# A minibinder against a halobacterial output domain

The surface this binder covers has two parts: an exposed edge of β-strand and, beside it, a largely hydrophobic patch bordered by helices and acidic loops. It belongs to a halobacterial output domain-containing protein from Natrialbaceae.

Target sequence, possibly one domain of the protein: MCSNHQTRIEPSEEPSHAIITTVAALANVPADELPPLYDSVDPDALDALFRSSSDRSDLQLSFSYFEHDVTVHREGEIVVTAVNRDASVTCMQSTDER

Starting binder, 75 residues: SRVWVWRPGPGTVLRLRSERLPGGRYRVEIVWVDPNNRVILRMTVTARELRMLRRYAARIRSPRDLLRAALAAQQ

Predicted complex (target, then binder):
């Protein structure tokens, strides 16, 4: 089974903060117990890049953070997917052929 | 789609993949993998943005640097 979570960043919210809170919620752990986001990406650069990007930019960024795949789209959409250790099974349909 | 390698600096190797989009535009996916061939970071840019980014190749020593270089290249 695949699970993902799609959310829209509020205009006043930084992408880095939205990523941390979303992953914390999906992982069911307090945000302050997550590893630093900067171990995966530079959060200041992430926030600045998406704040300054024009609506004509095709910028999209994907990375792993705390066993989740995170994709940040322009226009403030974030998609977070929990990464199963056996990824070949996670998103493939159940094909139990008996 | 086309796949090739970009070496922005010593010891740094990135995989690139370009795809043609509807309307004749090109999208380039930049992929940074760790030594175990796991994807650490993917960043999608246009061919024009890639050309600008390559001007900052000396600043790209780690996956974190890629975002900073992209920010600098937007000027």
């Amino acid at each position: 089974m695949c699970s993902n979570h799609q959310t829209r960043i509020e205009p006043s919210e930084e992408p880095s903060h939205a990523i941390i809170t979303t992953v914390a919620a999906l992982a069911n752990v307090p945000a302050d117990e997550l590893p630093p986001l900067y171990d995966s990406v530079d959060p200041d650069a992430l926030d600045a890049l998406f704040r300054s990007s024009s609506d004509r930019s095709d910028l999209q960024l994907s990375f792993s953070y705390f066993e989740h795949d995170v994709t940040v789209h322009r226009e403030g959409e974030i998609v977070v997917t929990a990464v199963n250790r056996d990824a070949s099974v996670t998103c493939m349909q159940s094909t139990d052929e008996r | 789609s086309r796949v090739w390698v970009w070496r922005p600096g010593p010891g740094t190797v990135l995989r690139l993949r370009s795809e043609r989009l509807p309307g004749g535009r090109y999208r380039v996916e930049i992929v940074w993998v760790d030594p175990n061939n796991r994807v650490i970071l993917r960043m999608t840019v246009t061919a024009r943005e890639l050309r600008m980014l390559r001007r900052y190749a000396a600043r790209i020593r780690s996956p974190r640097d890629l975002l900073r270089a992209a920010l600098a290249a937007q000027q």

Every structure and binding effect here is computed, so each is a plausible estimate and not a measurement.

At the start, the binder's fourth strand pairs with the target's edge, R42 with target S62 and T44 with target Q60. Between them, L41 and M43 turn toward target L59, L61 and F63. The binder's second helix lays L67, A70 and L71 across the hydrophobic patch, while R25 and R68 form salt bridges to target D58 and D42. All changes are made in the binder.

## 1. R42N, E49R, L67R, L71S

According to the structural model, R42N, E49R, L67R and L71S together sharply decrease binding, leaving no reliable pose. L67 normally rests on target L46 and L61, and L71 on target A48 and L49. Putting a charge and a small polar group against this patch is the likely problem, though four simultaneous changes prevent firm attribution.

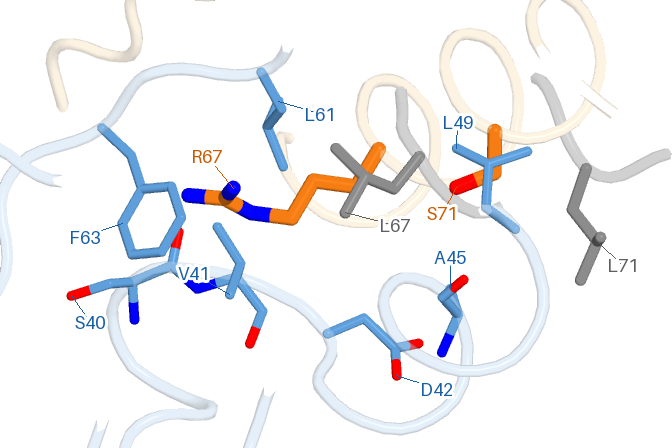
L67R and L71S laid onto the earlier pose near target A45, L49 and L61, with old side chains gray, new ones orange and target residues blue. Throughout, dashed lines are the polar contacts of just the one model drawn; the text counts only contacts that most of the models share.

## 2. T44I, R68N

For predicted binding, T44I with R68N is neutral. I44 keeps the strand's backbone hydrogen bond to target Q60 and adds side-chain packing there. The shorter, uncharged N68 gives up the salt bridge to target D42. Either that bridge matters little or the new packing offsets it. The starting design stays.

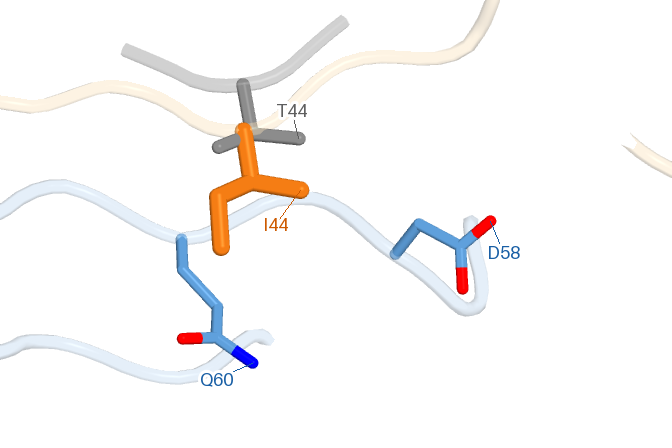
T44I beside target D58 and Q60.

## 3. L41D

The single change is L41D, and predicted binding worsens greatly. The strand leucine lies against target L61 and F63, whereas the aspartate mutant finds no dependable placement. Burying a carboxylate among these hydrophobic side chains would strip its water without supplying a partner, which probably explains the loss.

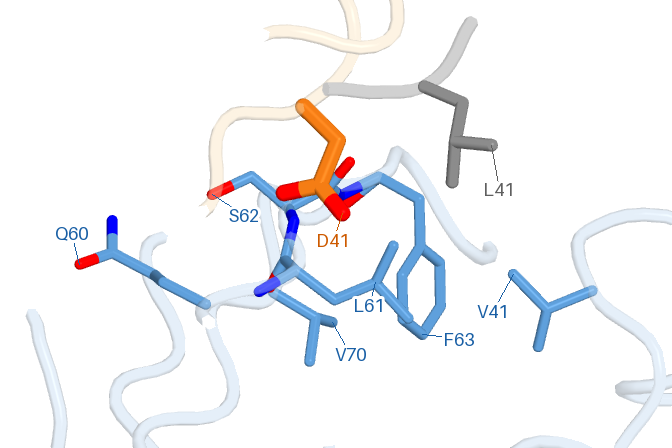
L41D laid onto the earlier pose near target L61 and F63.

## 4. R64Y, L71V

With R64Y and L71V introduced in the second helix, predicted affinity holds steady. Tyrosine preserves the arginine's packing on target Y38, V41 and D42 and its hydrogen bond to the Y38 backbone, adding another to the V41 backbone. Valine still covers target A48 and L49 and also touches A45. Both seem adequate substitutes, but neither is carried forward.

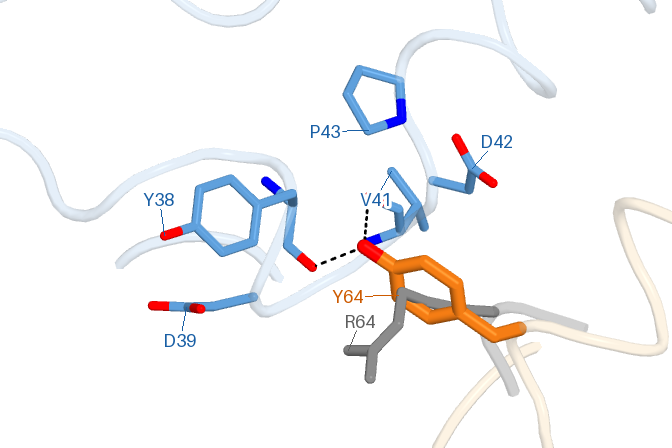
R64Y beside target Y38, V41 and D42.

## 5. L41F, R68I

In the model, L41F with R68I decreases binding. F41 keeps the leucine's contact with target L61 but loses F63, and I68 cannot make the salt bridge to target D42. Since mutant 2 tolerates losing that bridge, a poorly fitting ring at position 41 is the likelier cause.

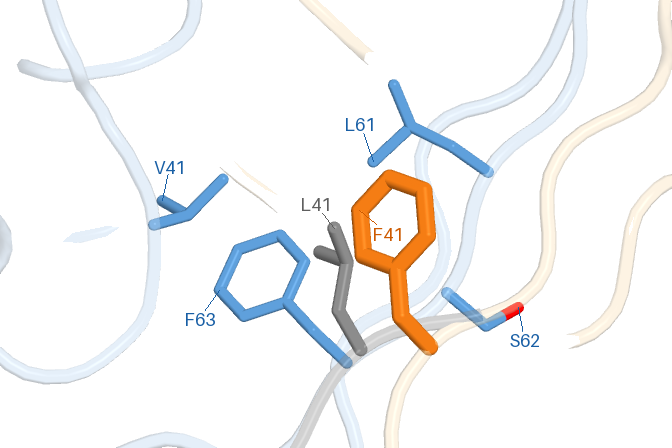
L41F near target L61 and F63.

## 6. E49R, R64K, L67D, R68Y

The combination E49R, R64K, L67D and R68Y is predicted to be highly detrimental, and no convincing complex forms. E49, in the first helix, only grazes the target, but the other changes alter the second helix's contacts with target Y38, D42, L46 and L61. L67D is the main suspect, as it puts a charge where leucine meets leucines.

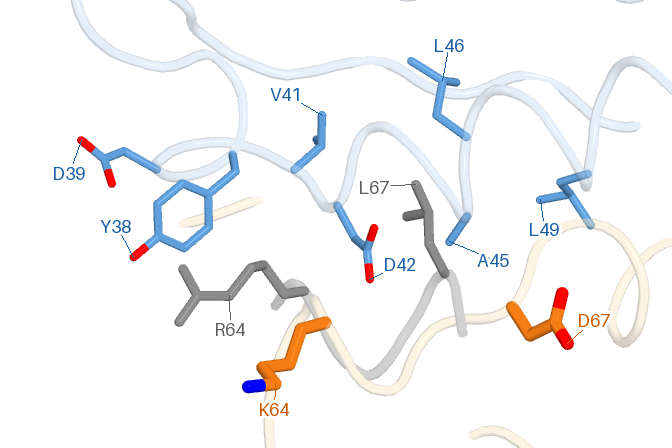
R64K and L67D laid onto the earlier pose near target Y38, D42 and L46.

## 7. M43F, T44F

Here the changes are M43F and T44F, and modelled binding worsens, with the pose becoming uncertain. In the starting design, flexible M43 fits against target L59 and L61 while T44 pairs with target Q60. Neighboring rigid rings may crowd this end of the strand pairing, although their effects cannot be separated.

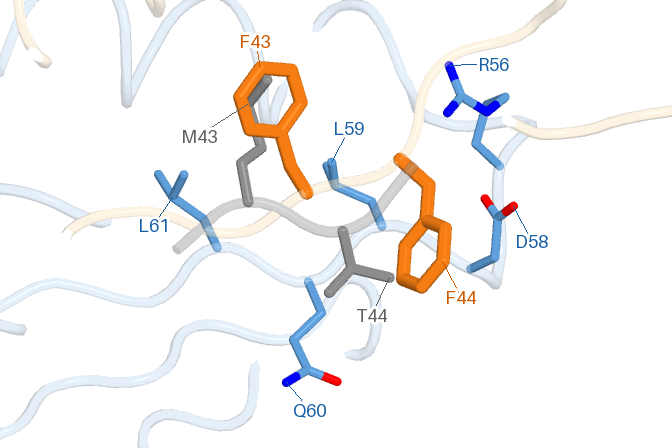
M43F and T44F near target L59, Q60 and L61.

## 8. R64H

With R64H alone, predicted affinity is essentially unchanged. Histidine makes the same hydrogen bond to the target's Y38 backbone and the same packing on Y38, V41 and D42. Together with the tyrosine in mutant 4, this suggests that position 64 does not need a positive charge.

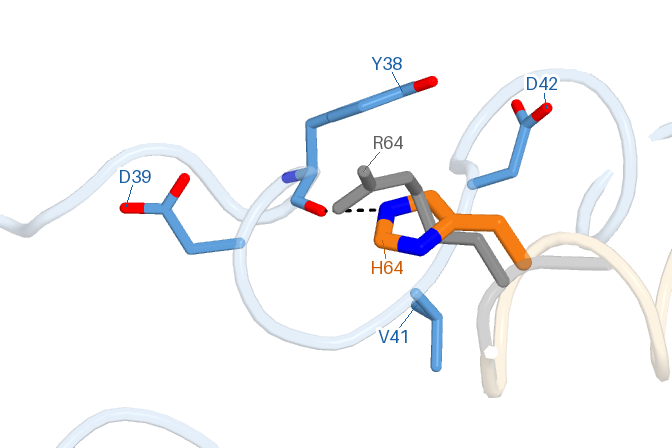
R64H beside target Y38, V41 and D42.

## 9. R25E, L67F

According to the model, R25E with L67F greatly decreases binding and leaves the pose unresolved. R25E, on the third strand, replaces the partner of target D58 with a like charge. L67F enlarges the side chain that sits on target L46 and L61. Repulsion, crowding or both could be responsible.

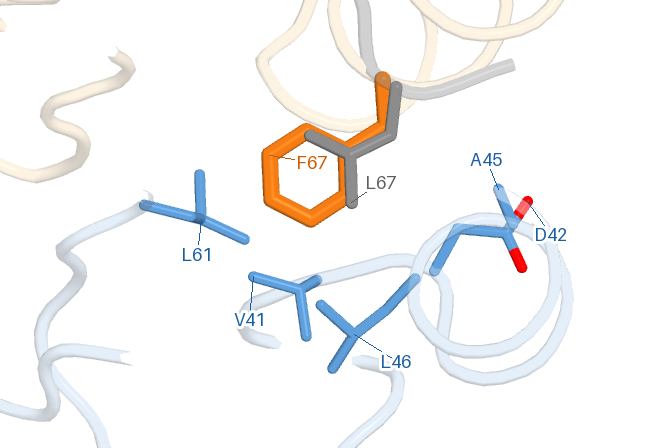
L67F near target L46 and L61.

## 10. R25V, I40V, L41A, Q74Y

For computed binding, R25V, I40V, L41A and Q74Y are strongly detrimental together, yielding no trustworthy pose. Valine cannot form R25's salt bridge, alanine offers much less surface to target L61 and F63, and tyrosine replaces a glutamine that hydrogen-bonds to target S52. I40 makes little contact to begin with. Shrinking L41 is a plausible contributor, given its sensitivity in mutant 3.

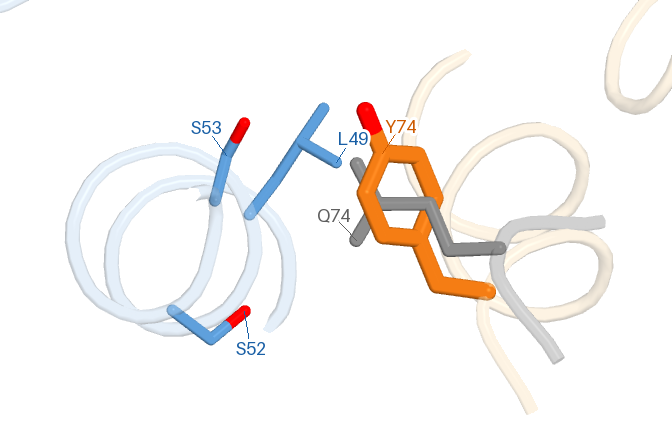
Q74Y near target L49 and S52.

## 11. M43L

The change is M43L, and predicted binding improves. Methionine touches target L59 and L61, while leucine touches only L61, so added contact does not explain the gain. A less flexible hydrophobic side chain may settle more readily beside the paired strands. This mutant becomes the best design so far.

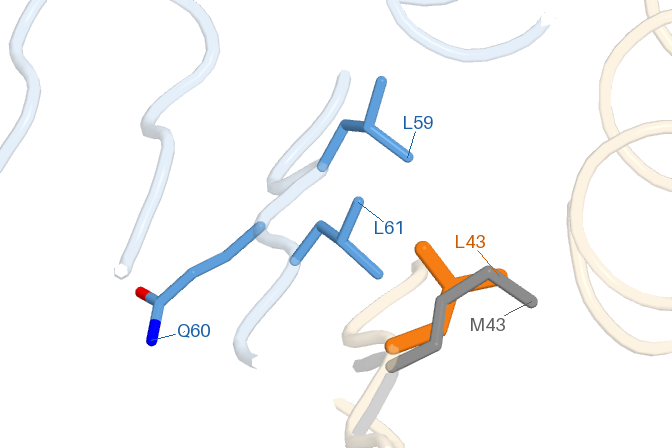
M43L beside target L59 and L61.

## 12. L43M, R59M

With L43M and R59M introduced, expected affinity stays about level. The restored methionine regains target L59, and position 59, in the binder's first helix, makes no lasting contact with either side chain. Leucine's advantage may therefore be modest, or R59M may compensate indirectly. L43 and R59 are retained.

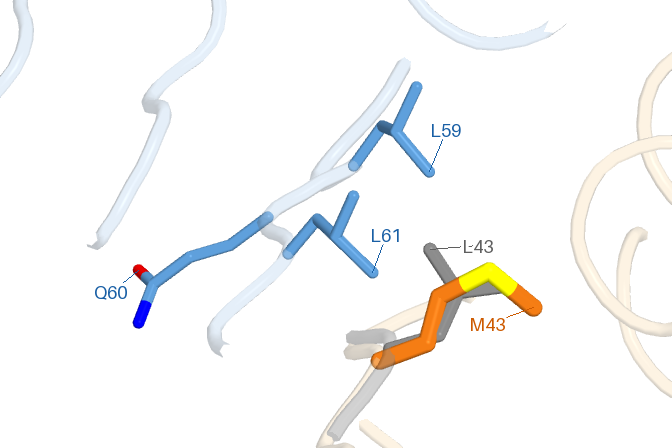
L43M beside target L59 and L61.

## 13. R25K, T46V, R64D, L67F

The model has R25K, T46V, R64D and L67F decreasing binding sharply. K25 loses the salt bridge to target D58, which the loop residue V46 now packs against. D64 trades hydrogen bonds to the target's Y38 and D39 backbone for a negative charge close to D42.

F67 spreads from target L61 onto V41, A45 and L49, but R68 loses its salt bridge and A70 its hold on target L49. Charge repulsion and a ring that unsettles the helix are both reasonable explanations.

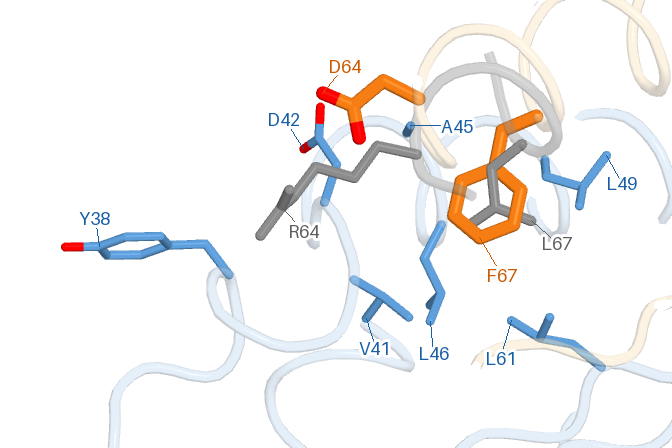
L67F and R64D near target Y38, D42, L49 and L61.

## 14. L41K, R42P, T46V, E49R

Taken together, L41K, R42P, T46V and E49R are predicted to be very detrimental, with no credible placement of the binder. Lysine brings a charge to the contact with target L61. Proline lacks the amide hydrogen used in strand pairing, here with target S62. Either could suffice, which obscures the effects of changing T46 and E49 near target S57.

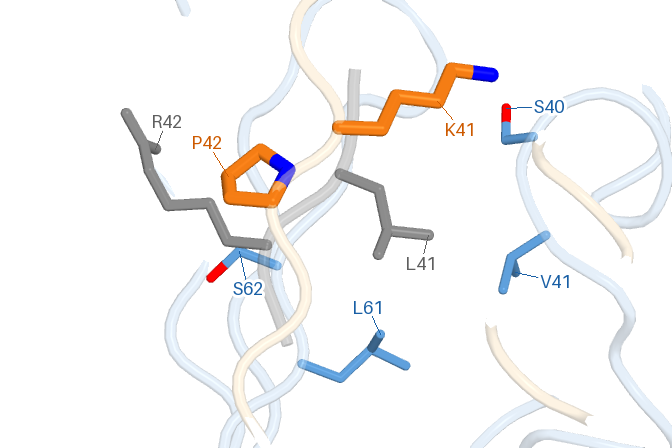
L41K and R42P laid onto the earlier pose near target L61 and S62.

## 15. E49R, L71I

The pair here is E49R and L71I, and predicted binding improves greatly. I71 adds target A45 to the leucine's contacts with A48 and L49. R49 gives up the glutamate's hydrogen bond to target S57 and finds no regular partner.

Nearby, R27 takes over the salt bridge to target D58 from R25, and I40 extends the strand pairing to target S64. This rearrangement may underlie the gain. Both changes join L43 in the best design so far.

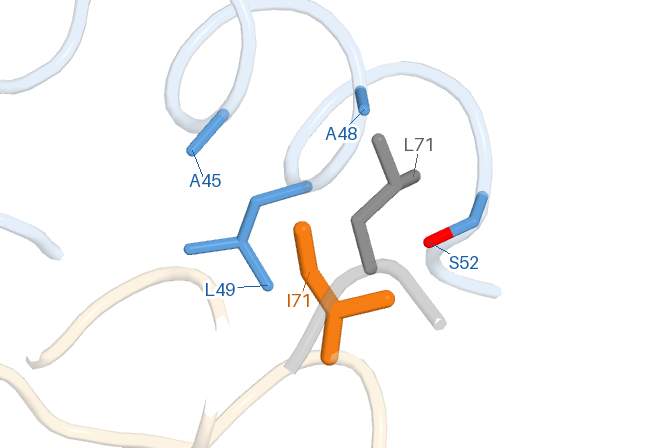
L71I beside target A45, A48 and L49.

## 16. R49E

With R49E introduced, predicted affinity falls steeply. The glutamate recovers its hydrogen bond to target S57, but the R27 salt bridge to target D58 and the I40 pairing with target S64 disappear. This reversal shows that the preceding gain depends on R49, which is kept. Arginine may act indirectly, by suiting the acidic surroundings in this pose.

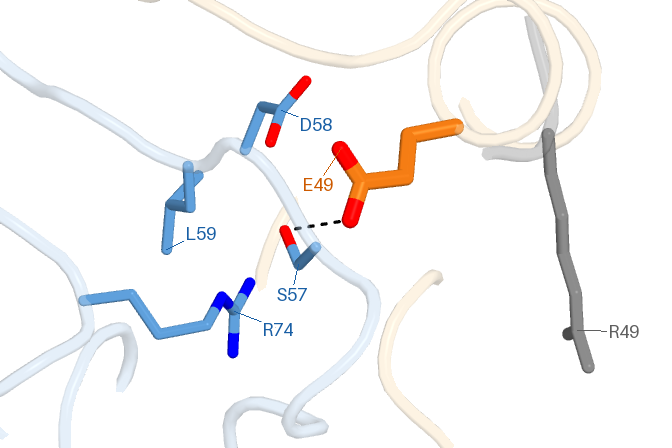
R49E near target S57 and D58, with the old binder laid onto the new pose.

## 17. I40T, R49E, I60F, I71L

According to the structural model, I40T, R49E, I60F and I71L together increase binding. The pose shifts as the strand slides by two residues: T40 replaces R42 opposite target S62, and R38 pairs with target S64 in place of I40. V39 now packs on target V41 and F63.

E49 forms a salt bridge with target R56, which may be why glutamate is acceptable here despite mutant 16. L71 keeps the isoleucine's contacts, and the loop residue at position 60 stays clear of the target. No single change can be credited, and all four enter the best design so far.

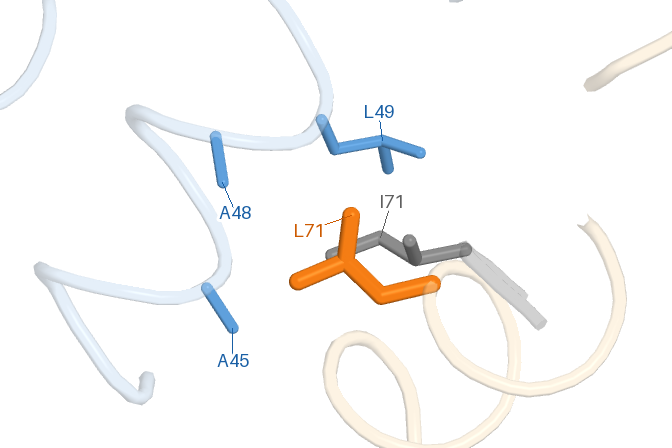
I71L beside target A45, A48 and L49.

## 18. L71Y

For predicted binding, L71Y is neutral. Tyrosine stays on target A48 and L49 but loses A45. This end of the helix appears to have room for a ring without profiting from it, so leucine remains.

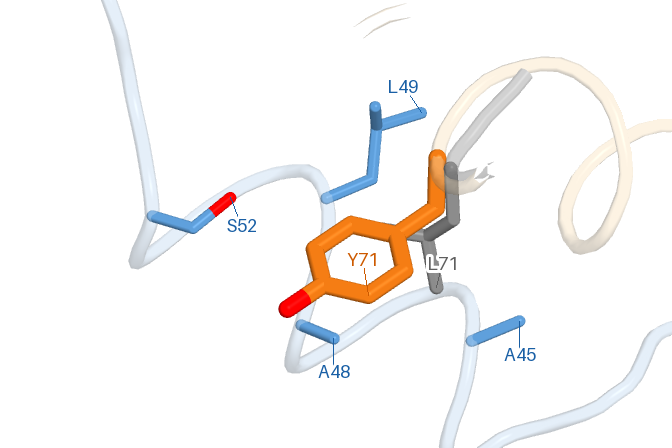
L71Y near target A45, A48 and L49.

## The resulting design

Mutant 17 is the best overall: SRVWVWRPGPGTVLRLRSERLPGGRYRVEIVWVDPNNRVTLRLTVTARELRMLRRYAARFRSPRDLLRAALAAQQ

It differs from the start by I40T, M43L and I60F. Its interface is modelled with confidence, and its predicted binding is far stronger than the starting design's.

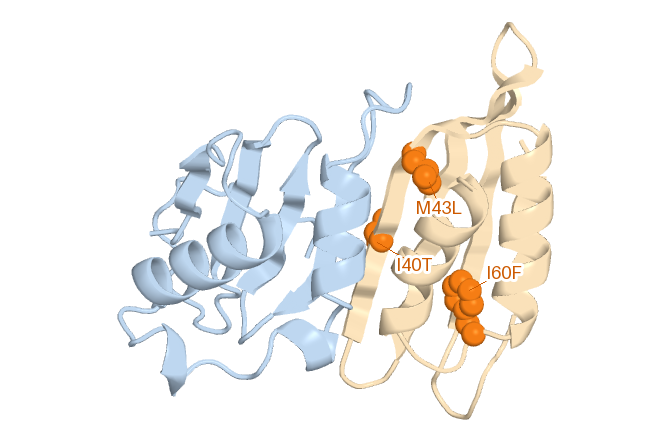
The final complex, with the target pale blue, the binder pale orange and side chains that differ from the start as orange spheres.

## What this target wants

The predictions favor a strand paired with target Q60, S62 and S64, in the final design through the backbones of binder R42, T40 and R38. The intervening side chains should be hydrophobic: V39 on target V41 and F63, L41 on target L49 and L61, and L43 on target L59. Avoid proline in this strand and, above all, aspartate at position 41. Mutants carrying lysine, alanine or phenylalanine there also fare worse, though each has other changes.

On the helix, the predictions favor L67, A70 and L71 covering target A45, L46, A48, L49 and L61. Every mutant that makes position 67 charged or aromatic does badly, always alongside other changes. Position 71 is more forgiving, accepting valine, isoleucine or tyrosine. Position 64 suits arginine, histidine or tyrosine, which both pack and hydrogen-bond at target Y38, whereas aspartate risks repulsion from target D42.

Charges at the rim should be chosen for the pose. Arginine is favored at binder position 49 in the original strand alignment, while the shifted alignment accommodates a glutamate paired with target R56.